The target was the transcription termination/antitermination protein NusG from Eubacteriales.

Target sequence: MDTKDERKWYAVFVTTGEEDKVKERIHFRMYDELKALVPKRRMRERKEGKWQERIRPLFPGYVLLNGQINNRTYNLISDIPGVIRLLKDTNGPQEIHENEIWVLLRLMAENEVIGSSKLYVQDEKIKVIEGPLMGLEGYIKAVNKRKGRVKVFLSLMGEPRIVELCITMVQPA

Starting nanobody, numbered sequentially along the chain: EVQLVESGGGLVQTGDSLRLSCAASGSLSAATQAAWFRQAPGKQRELVARVFASFLTYYADFAKVRFTISRDTAKQTVYLQMSSLRPEDTAVYYCAVRLDGKDYWGQGTQVTVSS

Modelled complex:
């Protein structure tokens, strides 16, 4: 399915908390050229004796871009309020590694907001039976049964990113 | 391994609409991409529309206004809604998905648009 004009993935560093606003500003100016994505996770938190759901960025301070970046779009991105910088190296805008984006797209395959997964632990092995972590057990590095959370080792632009996702512990079938 | 079967093609007139369907033999819930391509006689296969995951869509310039790609995750089906068809849209249309890093293709469905 790859084409000669295949779009690439890039990252923009933004003021933390401004991710959605920057996404909207990019789409307002450049929707036909670049699509912006703010990966999110659904978290269950206990506050004042009640369970509440909150949606949080997966990578605070980052907006992901898909498209082709040239000098015009680079300059437009740099001028958007809330943008600190487009991540680049000495050769220009730095691409997100394809294997890193593949994992993110897998986590978000059915929903842009990454939800809870159901799993059990048997013989010190984690088995996910439902949810976005299904088939991605190797990325799970710690299980917090009390809080119903897992630590997931992801990578973004070659740098490790530890994120928490919600889980429900279940019994083996 | 998944098998893809396209349907909904046929002979139509300029200005007509068609909806192409792509039914999968198995689950597409882990598919990272779905796409429609087309190939006219004597031409190279070209992208029509692509969706990453289930929500991030892209269109070729000729398709931006007239065509819509979508997925029905419950039915394991990918759609291409085509409107305002033109003779230039005459081609074999192919469905494709990327699942577990591998690309799967359908056999294609013929769309013919007469003047």
């Amino acid at each position: 399915m790859d084409t000669k004009d295949e779009r690439k993935w890039y990252a923009v560093f933004v003021t933390t908390g401004e991710e959605d606003k920057v996404k909207e500003r990019i789409h307002f100016r450049m929707y036909d050229e670049l699509k912006a994505l703010v990966p999110k996770r659904r978290m269950r938190e206990r506050k004042e004796g009640k369970w509440q759901e909150r949606i949080r960025p997966l990578f605070p301070g980052y907006v992901l871009l898909n498209g082709q970046i040239n000098n015009r779009t680079y300059n437009l991105i740099s001028d958007i309020p809330g943008v600190i910088r487009l991540l680049k190296d000495t050769n220009g805008p730095q691409e997100i590694h394809e294997n890193e984006i593949w994992v993110l797209l897998r986590l978000m395959a059915e929903n842009e907001v990454i939800g809870s997964s159901k799993l059990y632990v048997q013989d010190e092995k984690i088995k996910v039976i439902e949810g976005p972590l299904m088939g991605l057990e190797g990325y799970i590095k710690a299980v917090n049964k009390r809080k119903g959370r897992v630590k997931v080792f992801l990578s973004l632009m070659g740098e490790p990113r530890i994120v928490e996702l919600c889980i429900t512990m279940v019994q083996p079938a | 391994e998944v098998q893809l079967v396209e349907s909904g093609g046929g002979l139509v007139q300029t200005g007509d609409s068609l909806r192409l369907s792509c039914a999968a033999s198995g689950s597409l819930s882990a598919a990272t991409q779905a796409a429609w391509f087309r190939q006219a006689p004597g031409k190279q296969r070209e992208l029509v529309a692509r969706v990453f995951a289930s929500f991030l869509t892209y269109y070729a310039d000729f398709a931006k206004v007239r065509f819509t790609i979508s997925r029905d995750t419950a039915k394991q089906t990918v759609y291409l809604q085509m409107s305002s068809l033109r003779p230039e849209d005459t081609a074999v249309y192919y469905c494709a998905v990327r699942l577990d890093g591998k690309d799967y293709w359908g056999q294609g469905t013929q769309v013919t648009v007469s003047s």

All structures and changes in binding described here were computed, and none was checked by experiment.

## Variant 1: Asp100→Glu

Asp100→Glu in CDR3 was predicted to leave binding essentially unchanged. Aspartate had formed a salt bridge with Arg106 on a target helix, whereas the longer glutamate only grazed target Trp102. The bridge therefore seemed dispensable in the starting design, which remained the baseline.

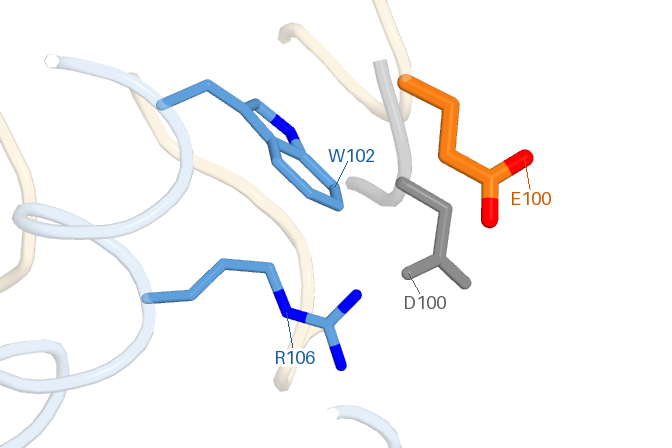
Asp100→Glu near target Trp102 and Arg106, with the old side chain in gray, the new one in orange and target residues in blue. Dashes in these pictures mark polar contacts in a single prediction; the text follows the consensus of the predictions, so the two can differ.

## Variant 2: Ser54→Thr and Leu56→Gly

Together, Ser54→Thr and Leu56→Gly in CDR2 were predicted to destabilize the complex severely. Ser54 had hydrogen-bonded to the backbone of target Ala109, and Leu56 had packed against the target's strand residues Trp9 and Lys35. The variant had no reliable pose. Losing leucine's nonpolar surface was a plausible cause, though threonine's extra methyl could also have interfered.

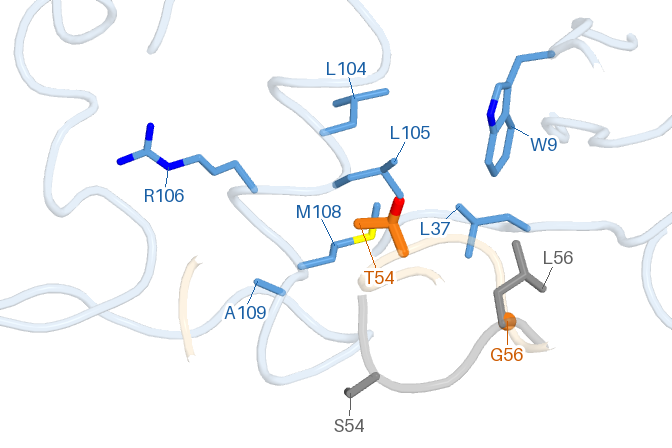
Ser54→Thr and Leu56→Gly laid onto the earlier pose, near target Trp9, Leu37 and Ala109.

## Variant 3: Phe55→Leu and Asp100→Tyr

With Phe55→Leu in CDR2 and Asp100→Tyr in CDR3, the nanobody was expected to be a much weaker binder. Phe55 had rested on target Leu37, Met108 and Glu112, and Asp100 had paired with target Arg106. One side chain shrank while the other traded its charge for a bulky ring, but without a trustworthy pose neither could be blamed.

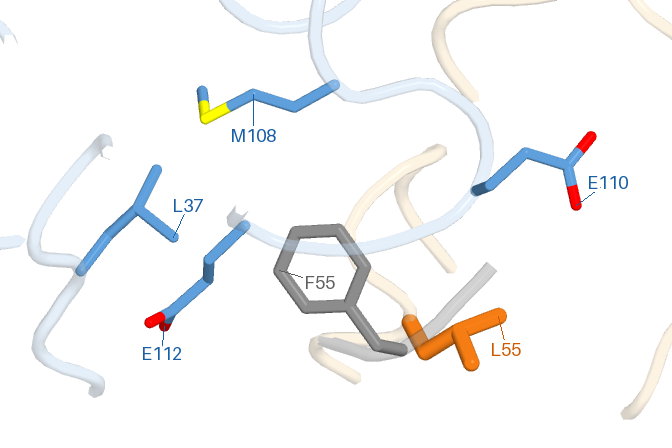
Phe55→Leu beside target Leu37, Met108, Glu110 and Glu112.

## Variant 4: Phe52→Leu and Phe55→Met

The CDR2 pair Phe52→Leu and Phe55→Met made no appreciable difference to predicted binding, and the baseline stood. Phe52 had packed on target Trp9 and Leu105, while leucine only brushed Trp9 and Asn66. Met55 retained just target Glu112. Other contacts rearranged, including a new salt bridge from binder Arg50 to target Asp5, which may have offset the lost aromatic packing.

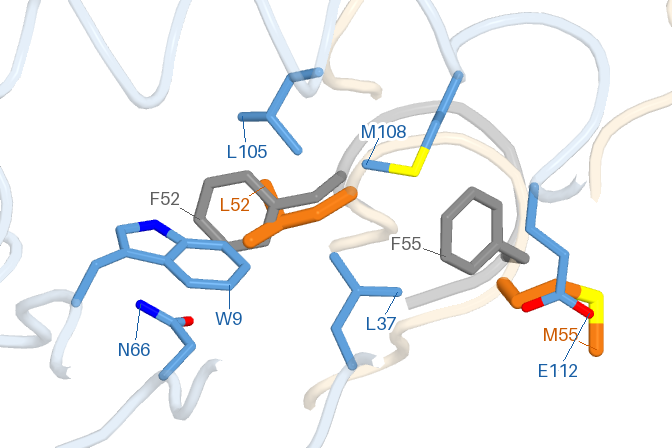
Phe52→Leu and Phe55→Met among target Trp9, Leu37, Asn66, Leu105, Met108 and Glu112.

## Variant 5: Gln33→Ile and Arg50→Ser

Gln33→Ile in CDR1, combined with Arg50→Ser in CDR2, was predicted to impair binding greatly. Both original residues had held the target's N-terminal Met1, glutamine by packing and arginine by a hydrogen bond to its backbone. The variant could not be placed with confidence. Shorter side chains may have loosened that hold, although their separate effects were unknown.

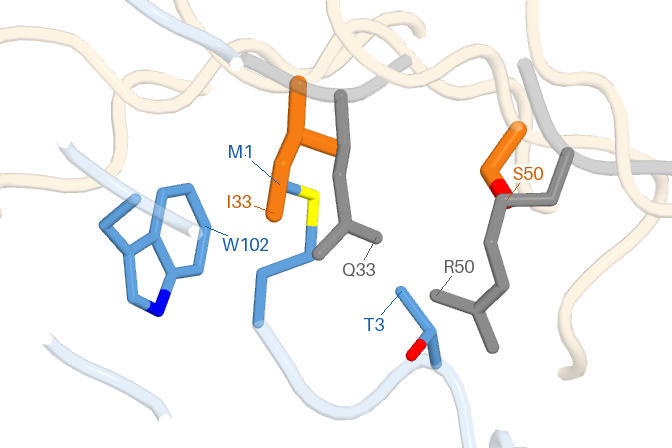
Gln33→Ile and Arg50→Ser near target Met1, Thr3 and Trp102.

## Variant 6: Ala30→Phe and Phe52→Tyr

Ala30→Phe in CDR1 and Phe52→Tyr in CDR2 were jointly predicted to stabilize the complex. Alanine had hardly reached target Arg106 and Ala109, but phenylalanine packed against Arg106 and Met134. An aromatic face suits both arginine's flat guanidinium group and methionine's nonpolar chain. Tyr52 kept target Leu105 but no longer packed on Trp9 in this model. The added packing at position 30 was the likelier explanation, though it was not isolated. Both substitutions entered the baseline.

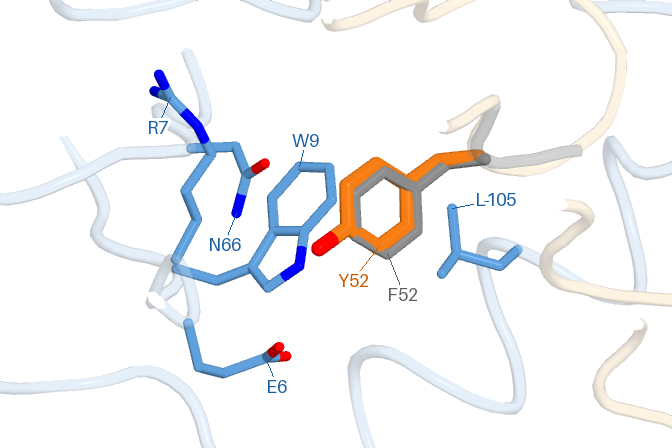
Phe52→Tyr amid target Arg7, Trp9, Asn66 and Leu105.

## Variant 7: Ser54→Gly, Leu56→Ile and Gly101→Leu

A variant carrying Ser54→Gly and Leu56→Ile in CDR2 and Gly101→Leu in CDR3 was predicted to bind more tightly. Gly54 gave up serine's hydrogen bonds to target Ala109, while Ile56 added target Leu37 to the existing Trp9 and Lys35 contacts. Gly101 had only skimmed target Trp102, whereas leucine packed on both it and Glu98, one helical turn away. Binder Arg98 also gained a salt bridge to target Glu98, and Tyr52 left target Leu105. Broader nonpolar packing probably outweighed the losses, and all three substitutions were carried forward.

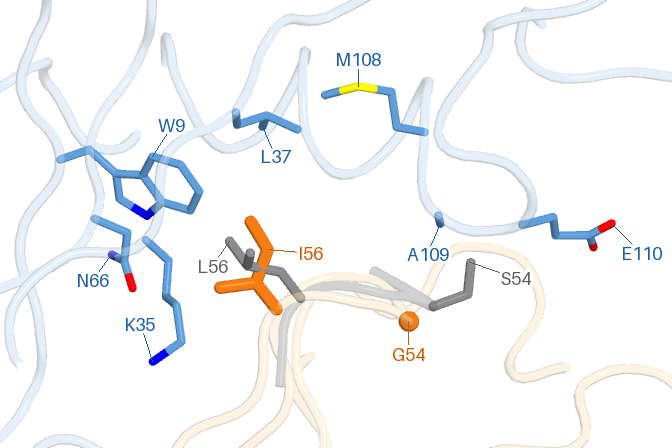
Ser54→Gly and Leu56→Ile near target Trp9, Lys35, Leu37 and Ala109.

## Variant 8: Phe55→Val

Predicted binding held steady with Phe55→Val, so the baseline was retained. Valine still reached target Leu37 and Glu112 but lost Met108. Binder Ala53 gained target Leu105, while Ile56 lost target Leu37 and Arg98 lost its bridge to target Asp2. This single substitution suggested that position 55 did not need a ring.

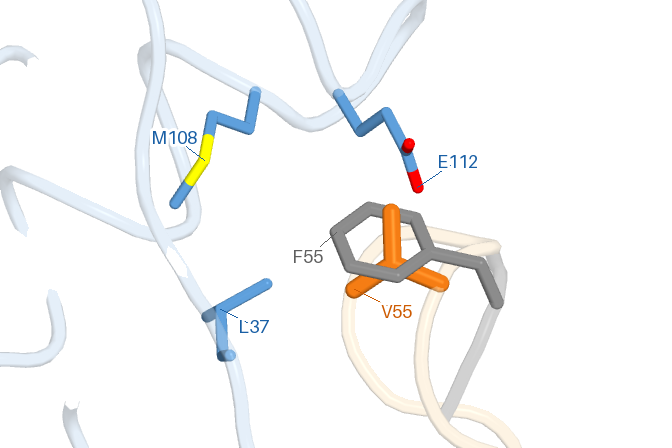
Phe55→Val beside target Leu37, Met108 and Glu112.

## Variant 9: Phe30→Arg and Gly54→Arg

Introducing Phe30→Arg and Gly54→Arg gave what was expected to be a weaker binder. Arg30 still packed on target Arg106, but brought like charges together and lost Met134. Arg54 made more contact than glycine had, packing on target Ala109 and Glu110 and hydrogen-bonding to the latter's backbone. Repulsion and lost packing at position 30 may have outweighed those additions.

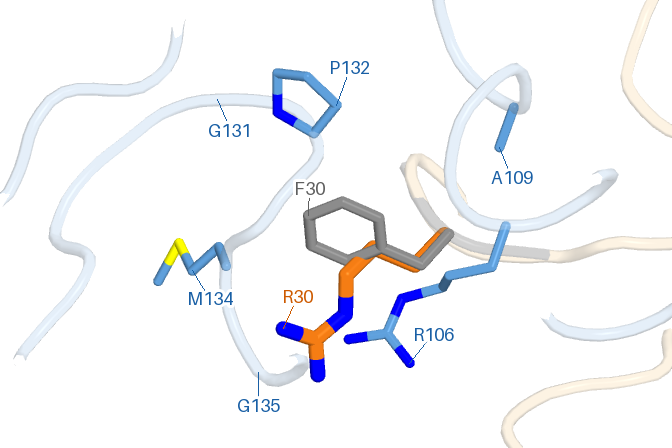
Phe30→Arg near target Arg106, Pro132 and Met134.

## Variant 10: Tyr52→Trp and Tyr58→Lys

Tyr52→Trp with Tyr58→Lys, both in CDR2, was predicted to weaken binding sharply. Tyr58 had packed on target Arg7, Lys35 and Asn66 and hydrogen-bonded to Asn66's backbone and side chain. Lysine kept only Arg7, a neighbor of the same charge. Trp52 retained target Trp9 and Asn66 but exchanged Arg7 for Leu105. Binder Arg50 and Arg98 also lost their polar links to the target's N-terminus. Dismantling Tyr58's network looked costly, but tryptophan could have contributed.

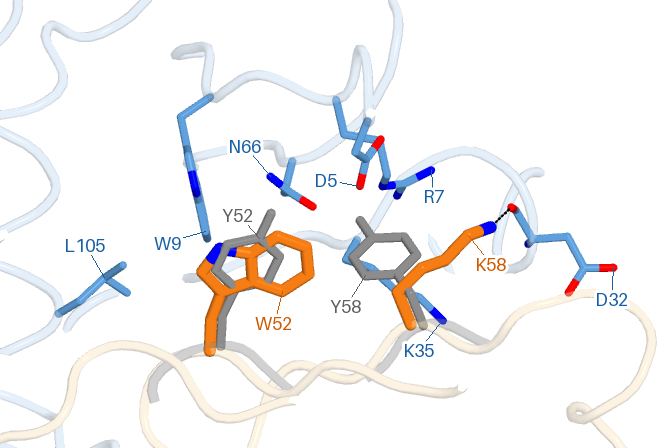
Tyr52→Trp and Tyr58→Lys among target Arg7, Trp9, Lys35, Asn66 and Leu105.

## Variant 11: Asp100→Glu

On the updated baseline, Asp100→Glu was predicted to impair binding. Aspartate now lay only lightly against target Trp102 and Arg106, and glutamate packed on Trp102. Binder Tyr52 and Gly54 gained hydrogen bonds to the target backbone, but Ser29 lost its hydrogen bond and packing with target Glu110. These mixed changes did not clearly explain the result. The substitution had been neutral in variant 1, so its effect apparently depended on the surrounding sequence.

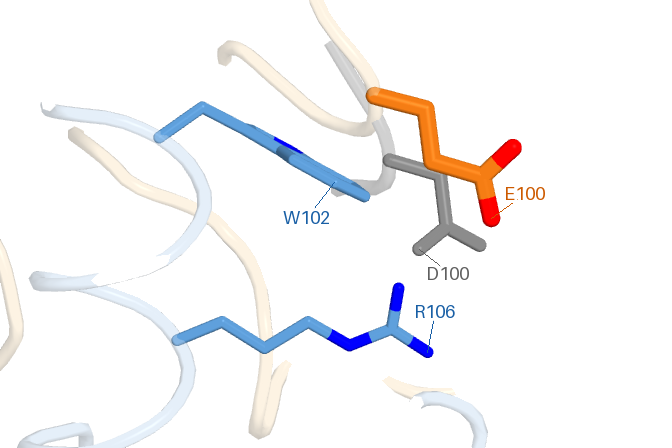
Asp100→Glu beside target Trp102 and Arg106.

## Variant 12: Phe30→Gly, Gly54→Ser and Leu101→Gly

The combination of Phe30→Gly, Gly54→Ser and Leu101→Gly was predicted to destabilize the complex. The new glycines gave up packing on target Arg106, Met134, Glu98 and Trp102, leaving only glancing contacts. Binder Ser29 and Thr32 also lost target Glu110 and Arg106, respectively. Ser54 recovered a hydrogen bond to the backbone of target Ala109, and others formed elsewhere, but these apparently could not replace the lost packing.

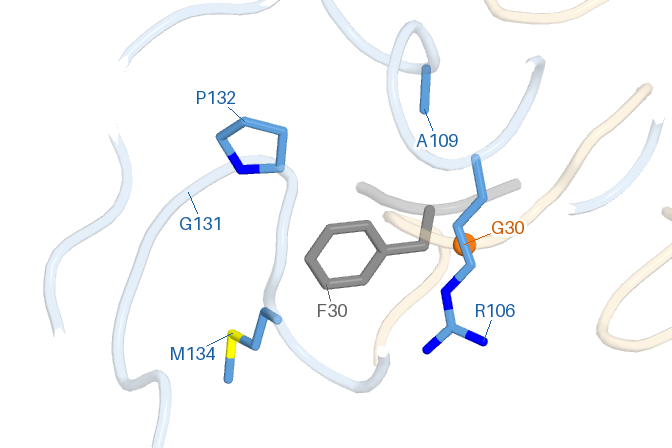
Phe30→Gly near target Arg106, Pro132 and Met134.

## Variant 13: Phe55→Gly

Phe55→Gly alone was predicted to improve binding, and it became part of the baseline. Packing on target Leu37, Met108 and Glu112 dwindled to a faint contact with Glu112. Binder Ser29 switched to a backbone-to-backbone hydrogen bond with target Glu110, and Ala53 gained target Leu105, while Tyr52 and Ile56 lost target Asn66 and Leu37, respectively. Direct contacts did not account for the gain. Glycine may have let CDR2 adopt a backbone shape less accessible to phenylalanine, valine, methionine or leucine.

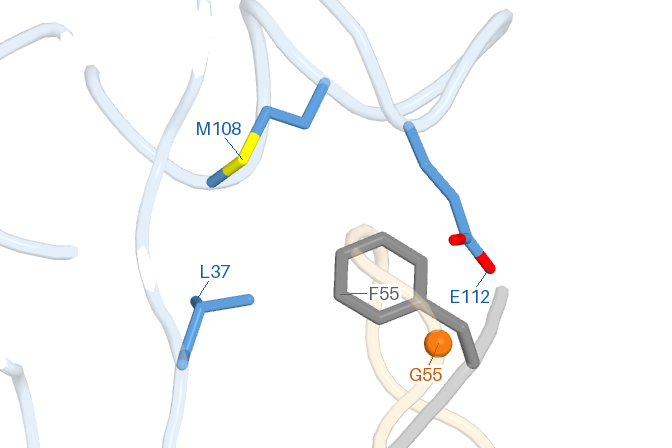
Phe55→Gly beside target Leu37, Met108 and Glu112.

## Variant 14: Ile56→Trp, Arg98→Lys and Asp103→Gln

With Ile56→Trp in CDR2 and Arg98→Lys and Asp103→Gln in CDR3, the nanobody was predicted to bind far more weakly. Ile56 had packed on target Trp9 and Lys35, Arg98 had paired with target Glu98, and Asp103 had packed and hydrogen-bonded against target Met1. No dependable pose emerged. Crowding by tryptophan or disruption of either polar contact could have been responsible.

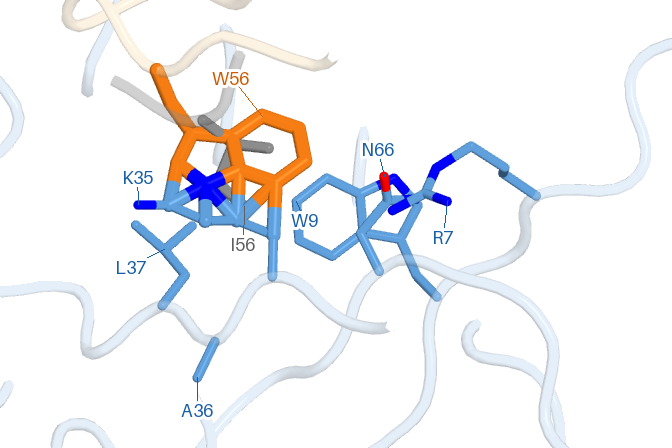
Ile56→Trp near target Trp9, Lys35, Leu37 and Asn66.

## Variant 15: Tyr52→Trp and Val97→Phe

Tyr52→Trp in CDR2 plus Val97→Phe in CDR3 was expected to yield a much weaker binder. The pose shifted, and position 52 moved from target Trp9 to Leu105 and Ala109. Valine had just touched target Met1, while phenylalanine found no consistent partner. Binder Ser29 lost its backbone bond to target Glu110, and framework Lys64 its salt bridge to target Asp32. The added bulk may have displaced the nanobody, but neither substitution was tested alone.

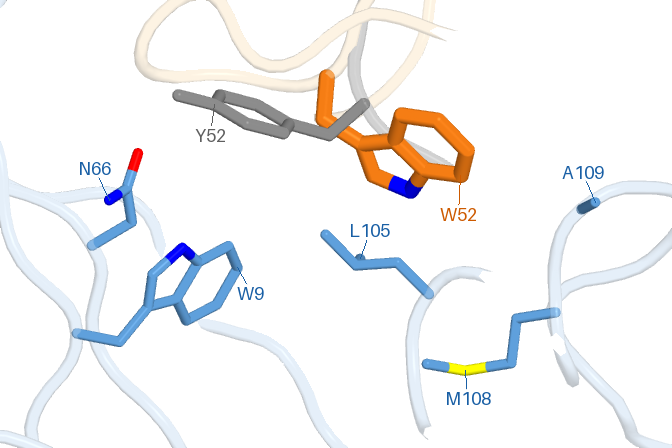
Tyr52→Trp near target Trp9, Asn66, Leu105 and Ala109.

## The resulting design

The best design was variant 13, combining Ala30→Phe, Phe52→Tyr, Ser54→Gly, Phe55→Gly, Leu56→Ile and Gly101→Leu. It had a confidently modelled interface and was predicted to bind far more tightly than the starting nanobody.

Final sequence: EVQLVESGGGLVQTGDSLRLSCAASGSLSFATQAAWFRQAPGKQRELVARVYAGGITYYADFAKVRFTISRDTAKQTVYLQMSSLRPEDTAVYYCAVRLDLKDYWGQGTQVTVSS

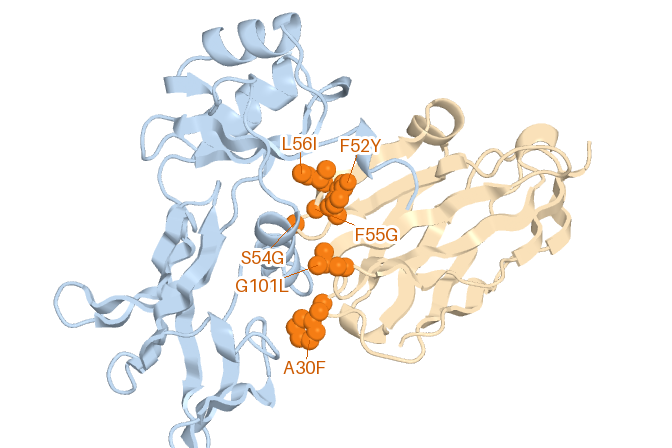
The whole final complex, with the target in pale blue, the binder in pale orange and side chains differing from the start as orange spheres.

## What the predictions favored

Along the target's helical surface, the predictions favored nonpolar packing: binder Phe30 against target Arg106 and Pro132, and Leu101 against target Glu98 and Trp102, supported by the Arg98 salt bridge. On the strands, they favored an aliphatic residue such as Ile56 against target Trp9 and Lys35, with Tyr52 on Trp9 and Tyr58 hydrogen-bonded to Asn66. Glycine was preferred at binder position 55 and accommodated at 54. Binder Phe37, Ala96, Asp103 and Trp105 surrounded target Met1, while Ser29 and Thr57 made backbone hydrogen bonds to target Glu110 and Lys35.

The predictions argued against positive charge at binder positions 30 and 58, tryptophan at 52, either glycine or tryptophan at 56, and stripping the side chains from 30 and 101. These cautions all came from combined substitutions, so the individual effects remained uncertain. Only the preferences for glycine at 55 and, in the later baseline, aspartate over glutamate at 100 rested on single substitutions.